# Mutating an antibody Fv against an HPt domain-containing protein

Target, an HPt domain-containing protein: MSSNIPINLEYLNQISDGDEEFELELLNLFIEDAKQHLAVAEAAIKTQDFKTLEREAHHIKGSSGNVGAQTMQTVAYALEQQSLKQSLEEVPEKIESLKSYLQEIEVFVANR

Starting binder, VH and VL, each numbered sequentially: VH: QVQLVQSGAELKKPGSSVKVSCKASGYDFTEGRMNWVKQAPGQGLEWIGRIFPLLIVIHYNQDFKDKATLTVDKSTNTAYMELSSLRSEDTAVYYCARSHRLSLGDWGQGTLVTVSS VL: DIQMTQSPSTLSASVGDRVTITCKASENIGNSVSWYQQKPGKAPKLLIYGASNLYTGVPSRFSGSGSGTDFTLTISSLQPDDFATYYCGQKRNFVITFGQGTKVEVK

Here is the predicted structure of the unmutated complex.
């Protein structure tokens, strides 16, 4: 399948053992999980709660890696690093990028 | 070489529970989905459920959703199946089996569970 | 759930015979069929997946065919090691179901 979504489809096919039902299940679980954690991270910006922001970024980094969302994993890693520095520099932009990538994945799943 | 080694035979009384283990080697345990299958004496095969260790994604046969509980221990590469509220009809050989595509590729040697009053 | 019906239930055969076992699904399952061999006291072994793909280490005398609802396992020339019970299985909608089995016995 040819696509410009932020998922390594070859990796996803590998971990699903070629089971398309299972591939879509994994993506849907990732979407629901990532939405929840992004909402918490976004709220943490408002209170400058860098510990929470770090924890949520770390989680999204791990879950992104598990499904081959390498671009999101990279952004989540950068978000984690900014949190460790206690800096909001580019943090809102990184959150919006993650939301945008997640929406692309949702559209991909919906069109399957 | 993939190997699935199951725990030994169990003799149990009605109303008790049993936990059968399946220790895996020869592949990345987290990326292989593990299935459990029942075979009652003289009977065919009945699928119980499946667990994906990487993300703890579990599916059960509806007939077993109140009977079986599937878990894994990633640190020991071991899958577990617990059967609760044992009855005589739970007497069977229980197999673990690793998924291969849409099939069951590698199988454990089986664990006989006997439920007797 | 999708039901798988095997025939025959029992088959008597001699070494060298061509053996054919059939499996019928209660609805169209594409090629999502597998075949297993089981000997007394032993675990099942996967022979065929995806209706026609030979699993690793399975002798080429085994073959699978069919699609949709009707599937066949063929042993081109039965060997002494092939006396066993054979099961078909399917996976759809996250659920696996098996046929009731076909016992291949010494004639």

Every structure and outcome here reflects a prediction model's view of the interface, not a laboratory measurement.

## 1. VH G32K/R101N

VH G32 has no stable contact, and VH R101 hydrogen-bonds through its backbone to target D17. This mutant is predicted to engage the target more strongly than the start, and both mutations are kept. VH K32 forms a salt bridge with D17, while VH N101 adds a hydrogen bond to that aspartate's backbone. Either could explain the gain.

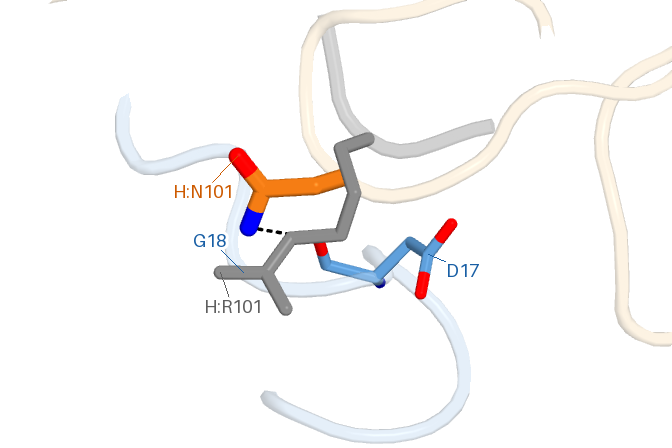
VH R101N beside target D17 and G18, with the old side chain gray, the new orange and the target blue. Here and below, any dashes link polar atoms that lie close in one sampled model; the text counts only contacts that most of the models share.

## 2. VH L54I/S99T

VH L54 grazes target Y11 and N66, and VH S99 grazes D17. In the best design so far, the pair seems unfavorable to predicted binding. VH I54 packs against N66, but VH N101 loses its bond to D17's backbone. The beta-branched replacements may shift the loops.

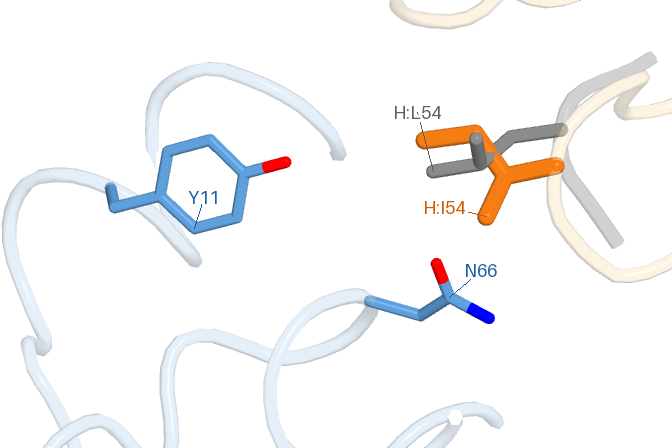
VH L54I with target Y11 and N66.

## 3. VH V57H/L102H

VH V57 rests on target F22, and VH L102 on D19. Predicted affinity is about unchanged, and neither mutation is kept. VH H57 hydrogen-bonds to E25 and meets L29, while VH H102 stays against D19. Losses elsewhere, including a bond from VH E31 to target Q14, may offset this.

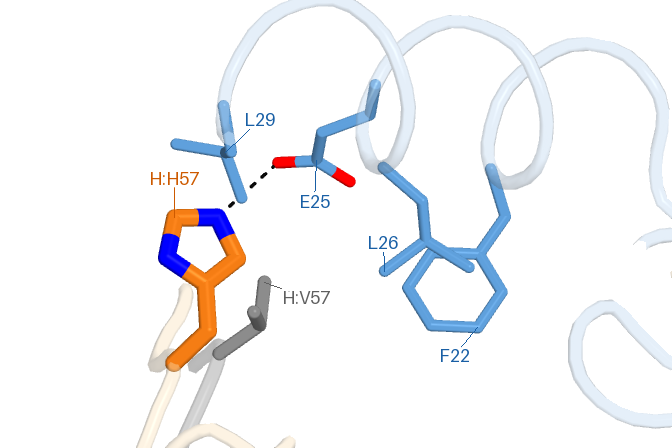
VH V57H with target F22, E25, L26 and L29.

## 4. VH L54R/L55Y/V57G

VH L54 brushes target Y11 and N66, VH L55 lies against N66, and VH V57 against F22. Modelled association is strongly disfavored relative to the best design so far. No reliable pose emerges, so contacts cannot explain why.

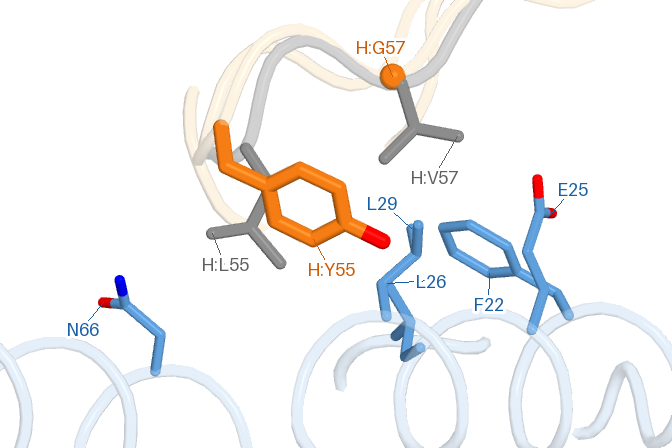
VH L55Y/V57G laid onto the earlier pose, with target F22, E25, L26, L29 and N66.

## 5. VH K32L/F52I

VH K32 pairs with target D17, and VH F52 covers F22 and L26. This mutant is predicted to engage far less strongly. Its placement is uncertain, though removing both a charge pair and an aromatic contact is plausibly costly.

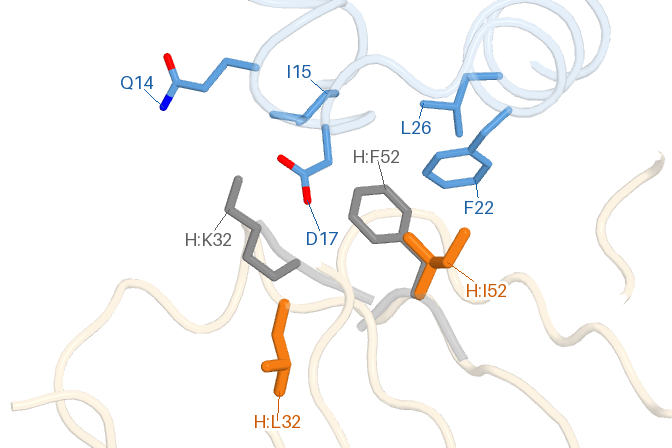
VH K32L/F52I laid onto the earlier pose, with target Q14, I15, D17, F22 and L26.

## 6. VH R33G/V57L/L102S

VH R33 salt-bridges target D19 and packs against D19 and F22; VH V57 touches F22, and VH L102 touches D19. The combination appears very unfavorable to computed binding. VH L57 reaches F22, E25 and L29, but VH G33 holds nothing and VH S102 only skims D19. Uncovering that aspartate probably outweighs the added packing.

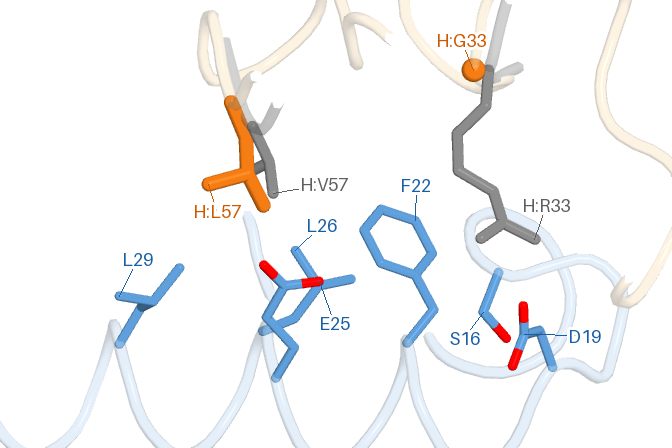
VH R33G/V57L with target S16, D19, F22, E25, L26 and L29.

## 7. VH K32S/H100F

Target D17 has a salt bridge to VH K32 and a hydrogen bond to the VH H100 backbone. Expected affinity stays about level, and the mutant is set aside. Both interactions vanish, as do the VH N101 bonds to D17, while VH R33 gains a bond to target S16's backbone. The D17 network therefore looks replaceable.

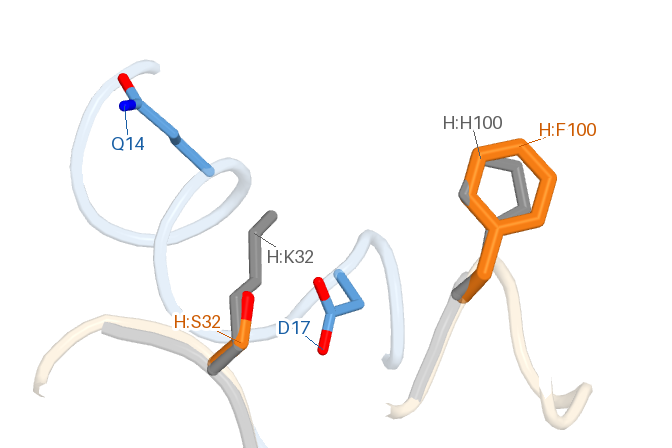
VH K32S/H100F with target Q14 and D17.

## 8. VH E31L/L102H

VH E31 hydrogen-bonds to target Q14 and leans on I15; VH L102 sits against D19. Predicted association is favored over the best design so far, and both mutations carry forward. VH L31 retains I15, VH H102 retains D19, and VH L54 settles against N66. Leucine may suit the nonpolar I15 better than glutamate, and it removes a negative charge facing an acidic target, but its effect is not isolated.

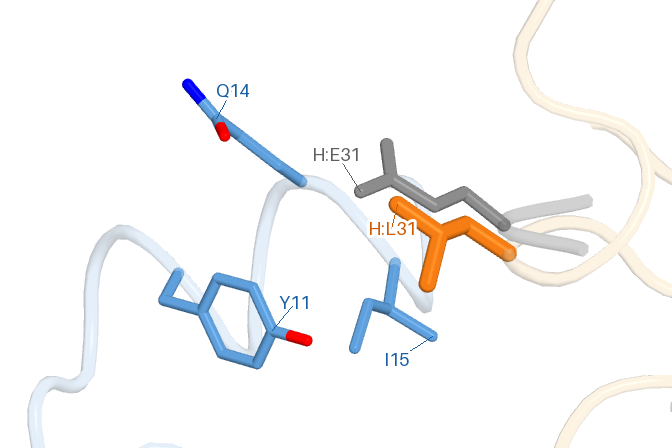
VH E31L with target Y11, Q14 and I15.

## 9. VH L55G and VL F94R

VH L55 contacts target N66; VL F94 lies across E21 and E25, its backbone bonded to E21. The mutant is predicted to engage less strongly. VL R94 gains a salt bridge to E25 but stops packing against E21, and VH G55 loses N66. The new charge pair apparently cannot repay the lost packing.

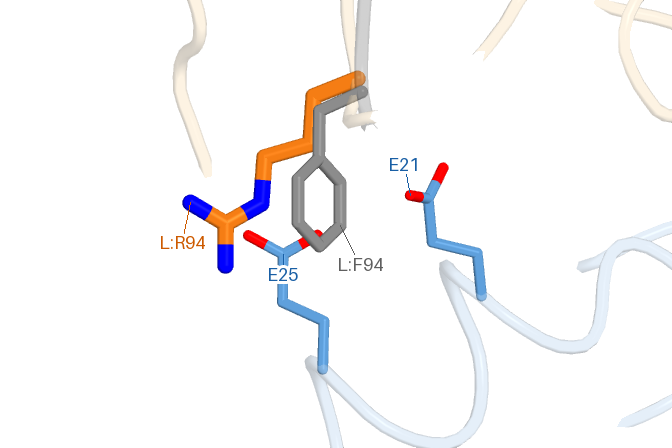
VL F94R with target E21 and E25.

## 10. VH R33M/F52V and VL F94L

VH R33 holds target D19 and F22, VH F52 touches I15, F22 and L26, and VL F94 meets E21 and E25. These mutations seem highly unfavorable to modelled binding. No trustworthy pose results, and the cost cannot be divided among the lost charge and two lost rings.

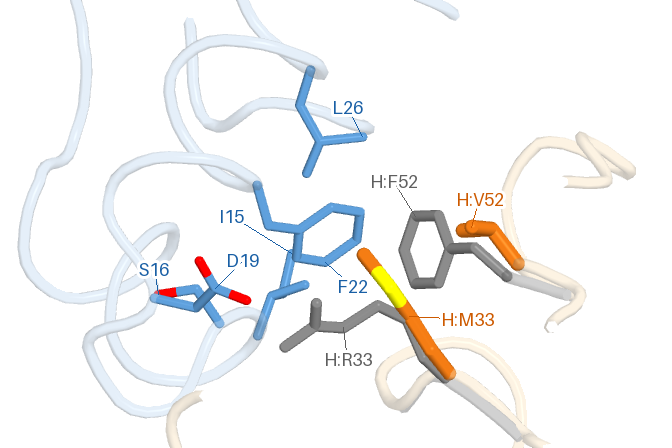
VH R33M/F52V laid onto the earlier pose, with target I15, S16, D19, F22 and L26.

## 11. VH H100F and VL S32R

VH H100 now packs against target D17, while VL S32 has no lasting contact. Predicted affinity is essentially unchanged, so neither is kept. VH F100 packs similarly and VL R32 finds no partner, which likely explains the tie.

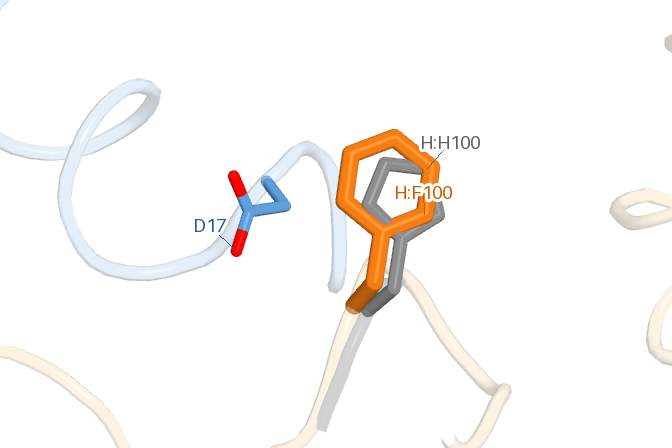
VH H100F with target D17.

## 12. VH L31G/L55G

VH L31 rests on target I15, and VH L55 on N66. Computed association is heavily disfavored. VH G31 scarcely reaches I15, and VH G55 loses contact. Glycine removes packing surface and makes loops more flexible, and both effects may contribute.

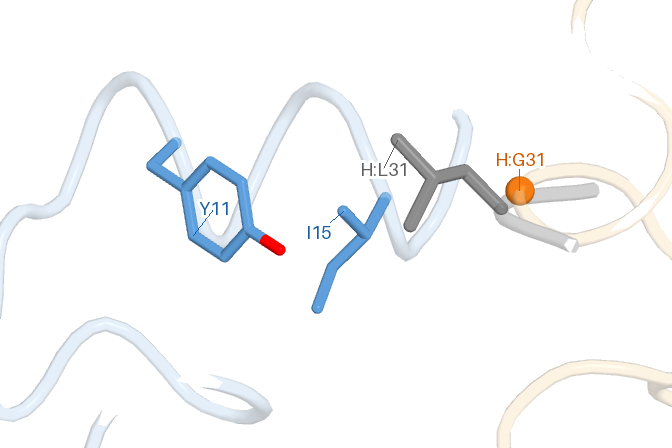
VH L31G with target Y11 and I15.

## 13. VH L54I/H102N and VL R92A

VH L54 packs against target N66 and VH H102 against D19, while VL R92 grazes E21. This mutant is predicted to engage much less strongly. VH I54 and VL A92 keep similar contacts, but VH N102 nearly leaves D19, and VH F52 loses I15. Thinner packing is a possible cause.

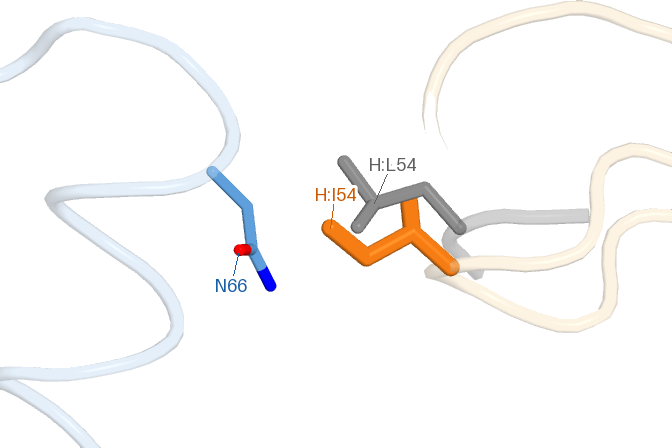
VH L54I with target N66.

## 14. VH L55I/V57H and VL R92Y

VH L55 touches target N66, VH V57 now touches L29, and VL R92 brushes E21. The set appears favorable to predicted binding, and all three are kept. VH I55 and VL Y92 preserve those contacts, while VH H57 keeps L29 and adds a hydrogen bond to E25. Histidine can serve polar and nonpolar neighbors together, but V57H was also in mutant 3, which only tied, so its companions or background may matter.

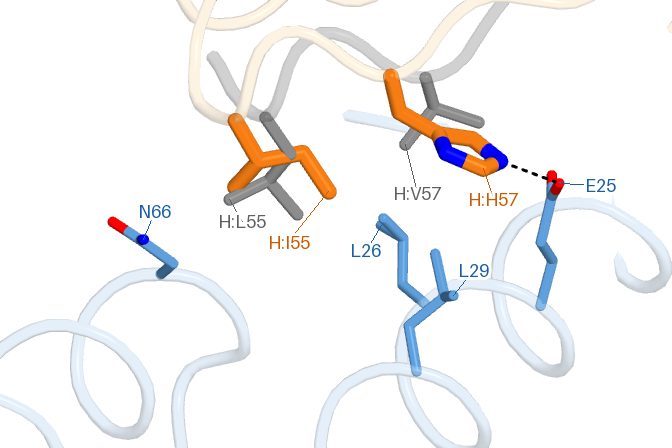
VH L55I/V57H with target E25, L26, L29 and N66.

## 15. VH F52L/N101F/H102R

VH F52 covers target F22 and L26; VH N101 and VH H102 pack and hydrogen-bond at D17 and D19, respectively. Predicted affinity is sharply reduced. VH L52 touches I15, F22 and L26, VH F101 moves to G18 and D19, and VH R102 salt-bridges D19. VH R33 stops packing against D19, suggesting that the bulkier residues crowd it.

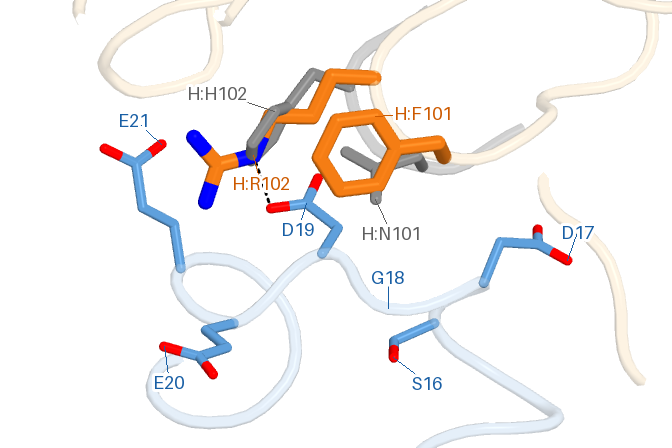
VH N101F/H102R with target S16 through E21.

## 16. VH R33L/S99N/H102R

VH R33 grips target D19 and F22, VH S99 skims D17, and VH H102 bonds to D19. Modelled association is strongly disfavored. VH L33 retains only F22, VH N99 still skims D17, and VH R102 merely packs against D19. The aspartate's loss of polar partners probably hurts, as may reduced packing at D17.

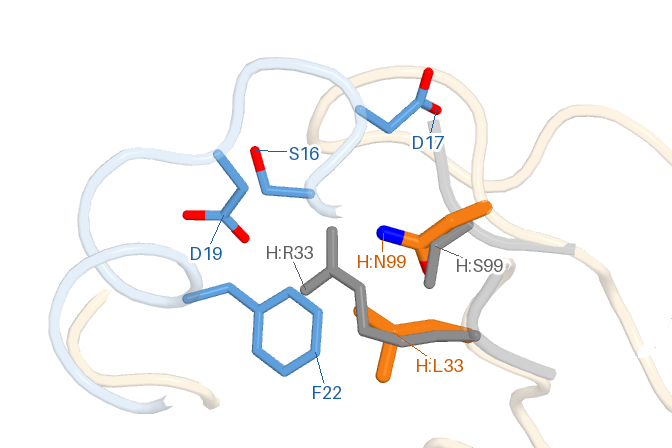
VH R33L/S99N with target S16, D17, D19 and F22.

## 17. VH K32N/F52V

VH K32 contacts target D17 and the Q14 backbone, and VH F52 lies on F22 and L26. The mutant is predicted to engage far less strongly. Its pose is unresolved. Because mutant 7 tolerates losing the lysine, the missing ring is the likelier cause.

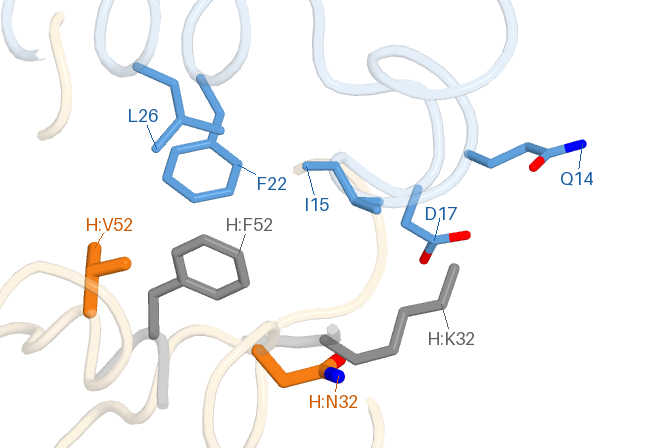
VH K32N/F52V with target Q14, I15, D17, F22 and L26.

## 18. VH R33K/H59R

VH R33 spans target D19 and F22, and VH H59 packs and hydrogen-bonds at E25. The pair seems unfavorable to computed binding. VH K33 keeps the D19 salt bridge and the F22 contact but no longer packs against D19. VH R59 and VH R50 salt-bridge E25, while VH H57 loses its bond there. Fit may count for more than added charge pairs.

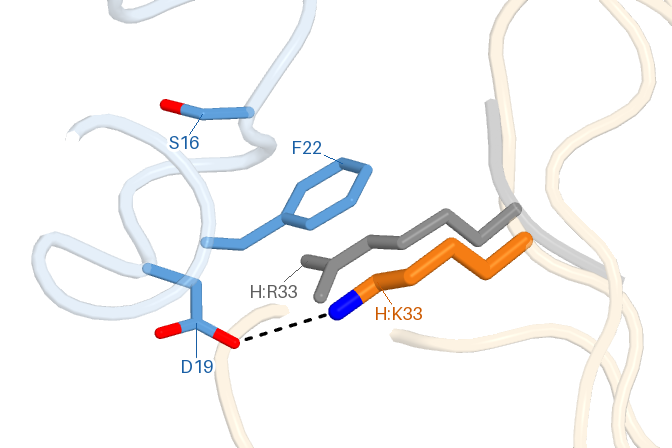
VH R33K with target S16, D19 and F22.

## What the predictions favor

The best design overall is mutant 14, predicted to bind far better than the start. It carries VH E31L/G32K/L55I/V57H/R101N/L102H and VL R92Y.

Final sequence: VH: QVQLVQSGAELKKPGSSVKVSCKASGYDFTLKRMNWVKQAPGQGLEWIGRIFPLIIHIHYNQDFKDKATLTVDKSTNTAYMELSSLRSEDTAVYYCARSHNHSLGDWGQGTLVTVSS VL: DIQMTQSPSTLSASVGDRVTITCKASENIGNSVSWYQQKPGKAPKLLIYGASNLYTGVPSRFSGSGSGTDFTLTISSLQPDDFATYYCGQKYNFVITFGQGTKVEVK

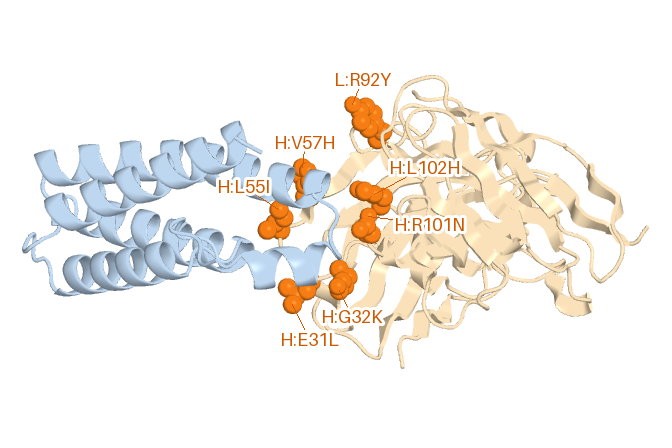
The final complex, with the target pale blue, the binder pale orange and side chains that differ from the start as orange spheres.

The predictions favor arginine at VH 33, spanning target D19 and F22, and phenylalanine at VH 52, over F22 and L26. Every mutant replacing either fares worse, though always alongside other mutations.

Around this core, they favor aliphatic side chains at VH 31 against target I15 and at VH 54 and 55 against N66, with leucine at VH 54. Histidines at VH 57, 59 and 102 combine packing with hydrogen bonds to E25 and D19. VL K91 pairs with D19 and E21, and VL F94 covers E21 and E25. VH K32 and VH N101 suit D17, although that region tolerates some change.

The changes to avoid are glycine at packing positions, smaller polar residues at VH 102, and arginines that gain a salt bridge to this acidic surface at the expense of close packing.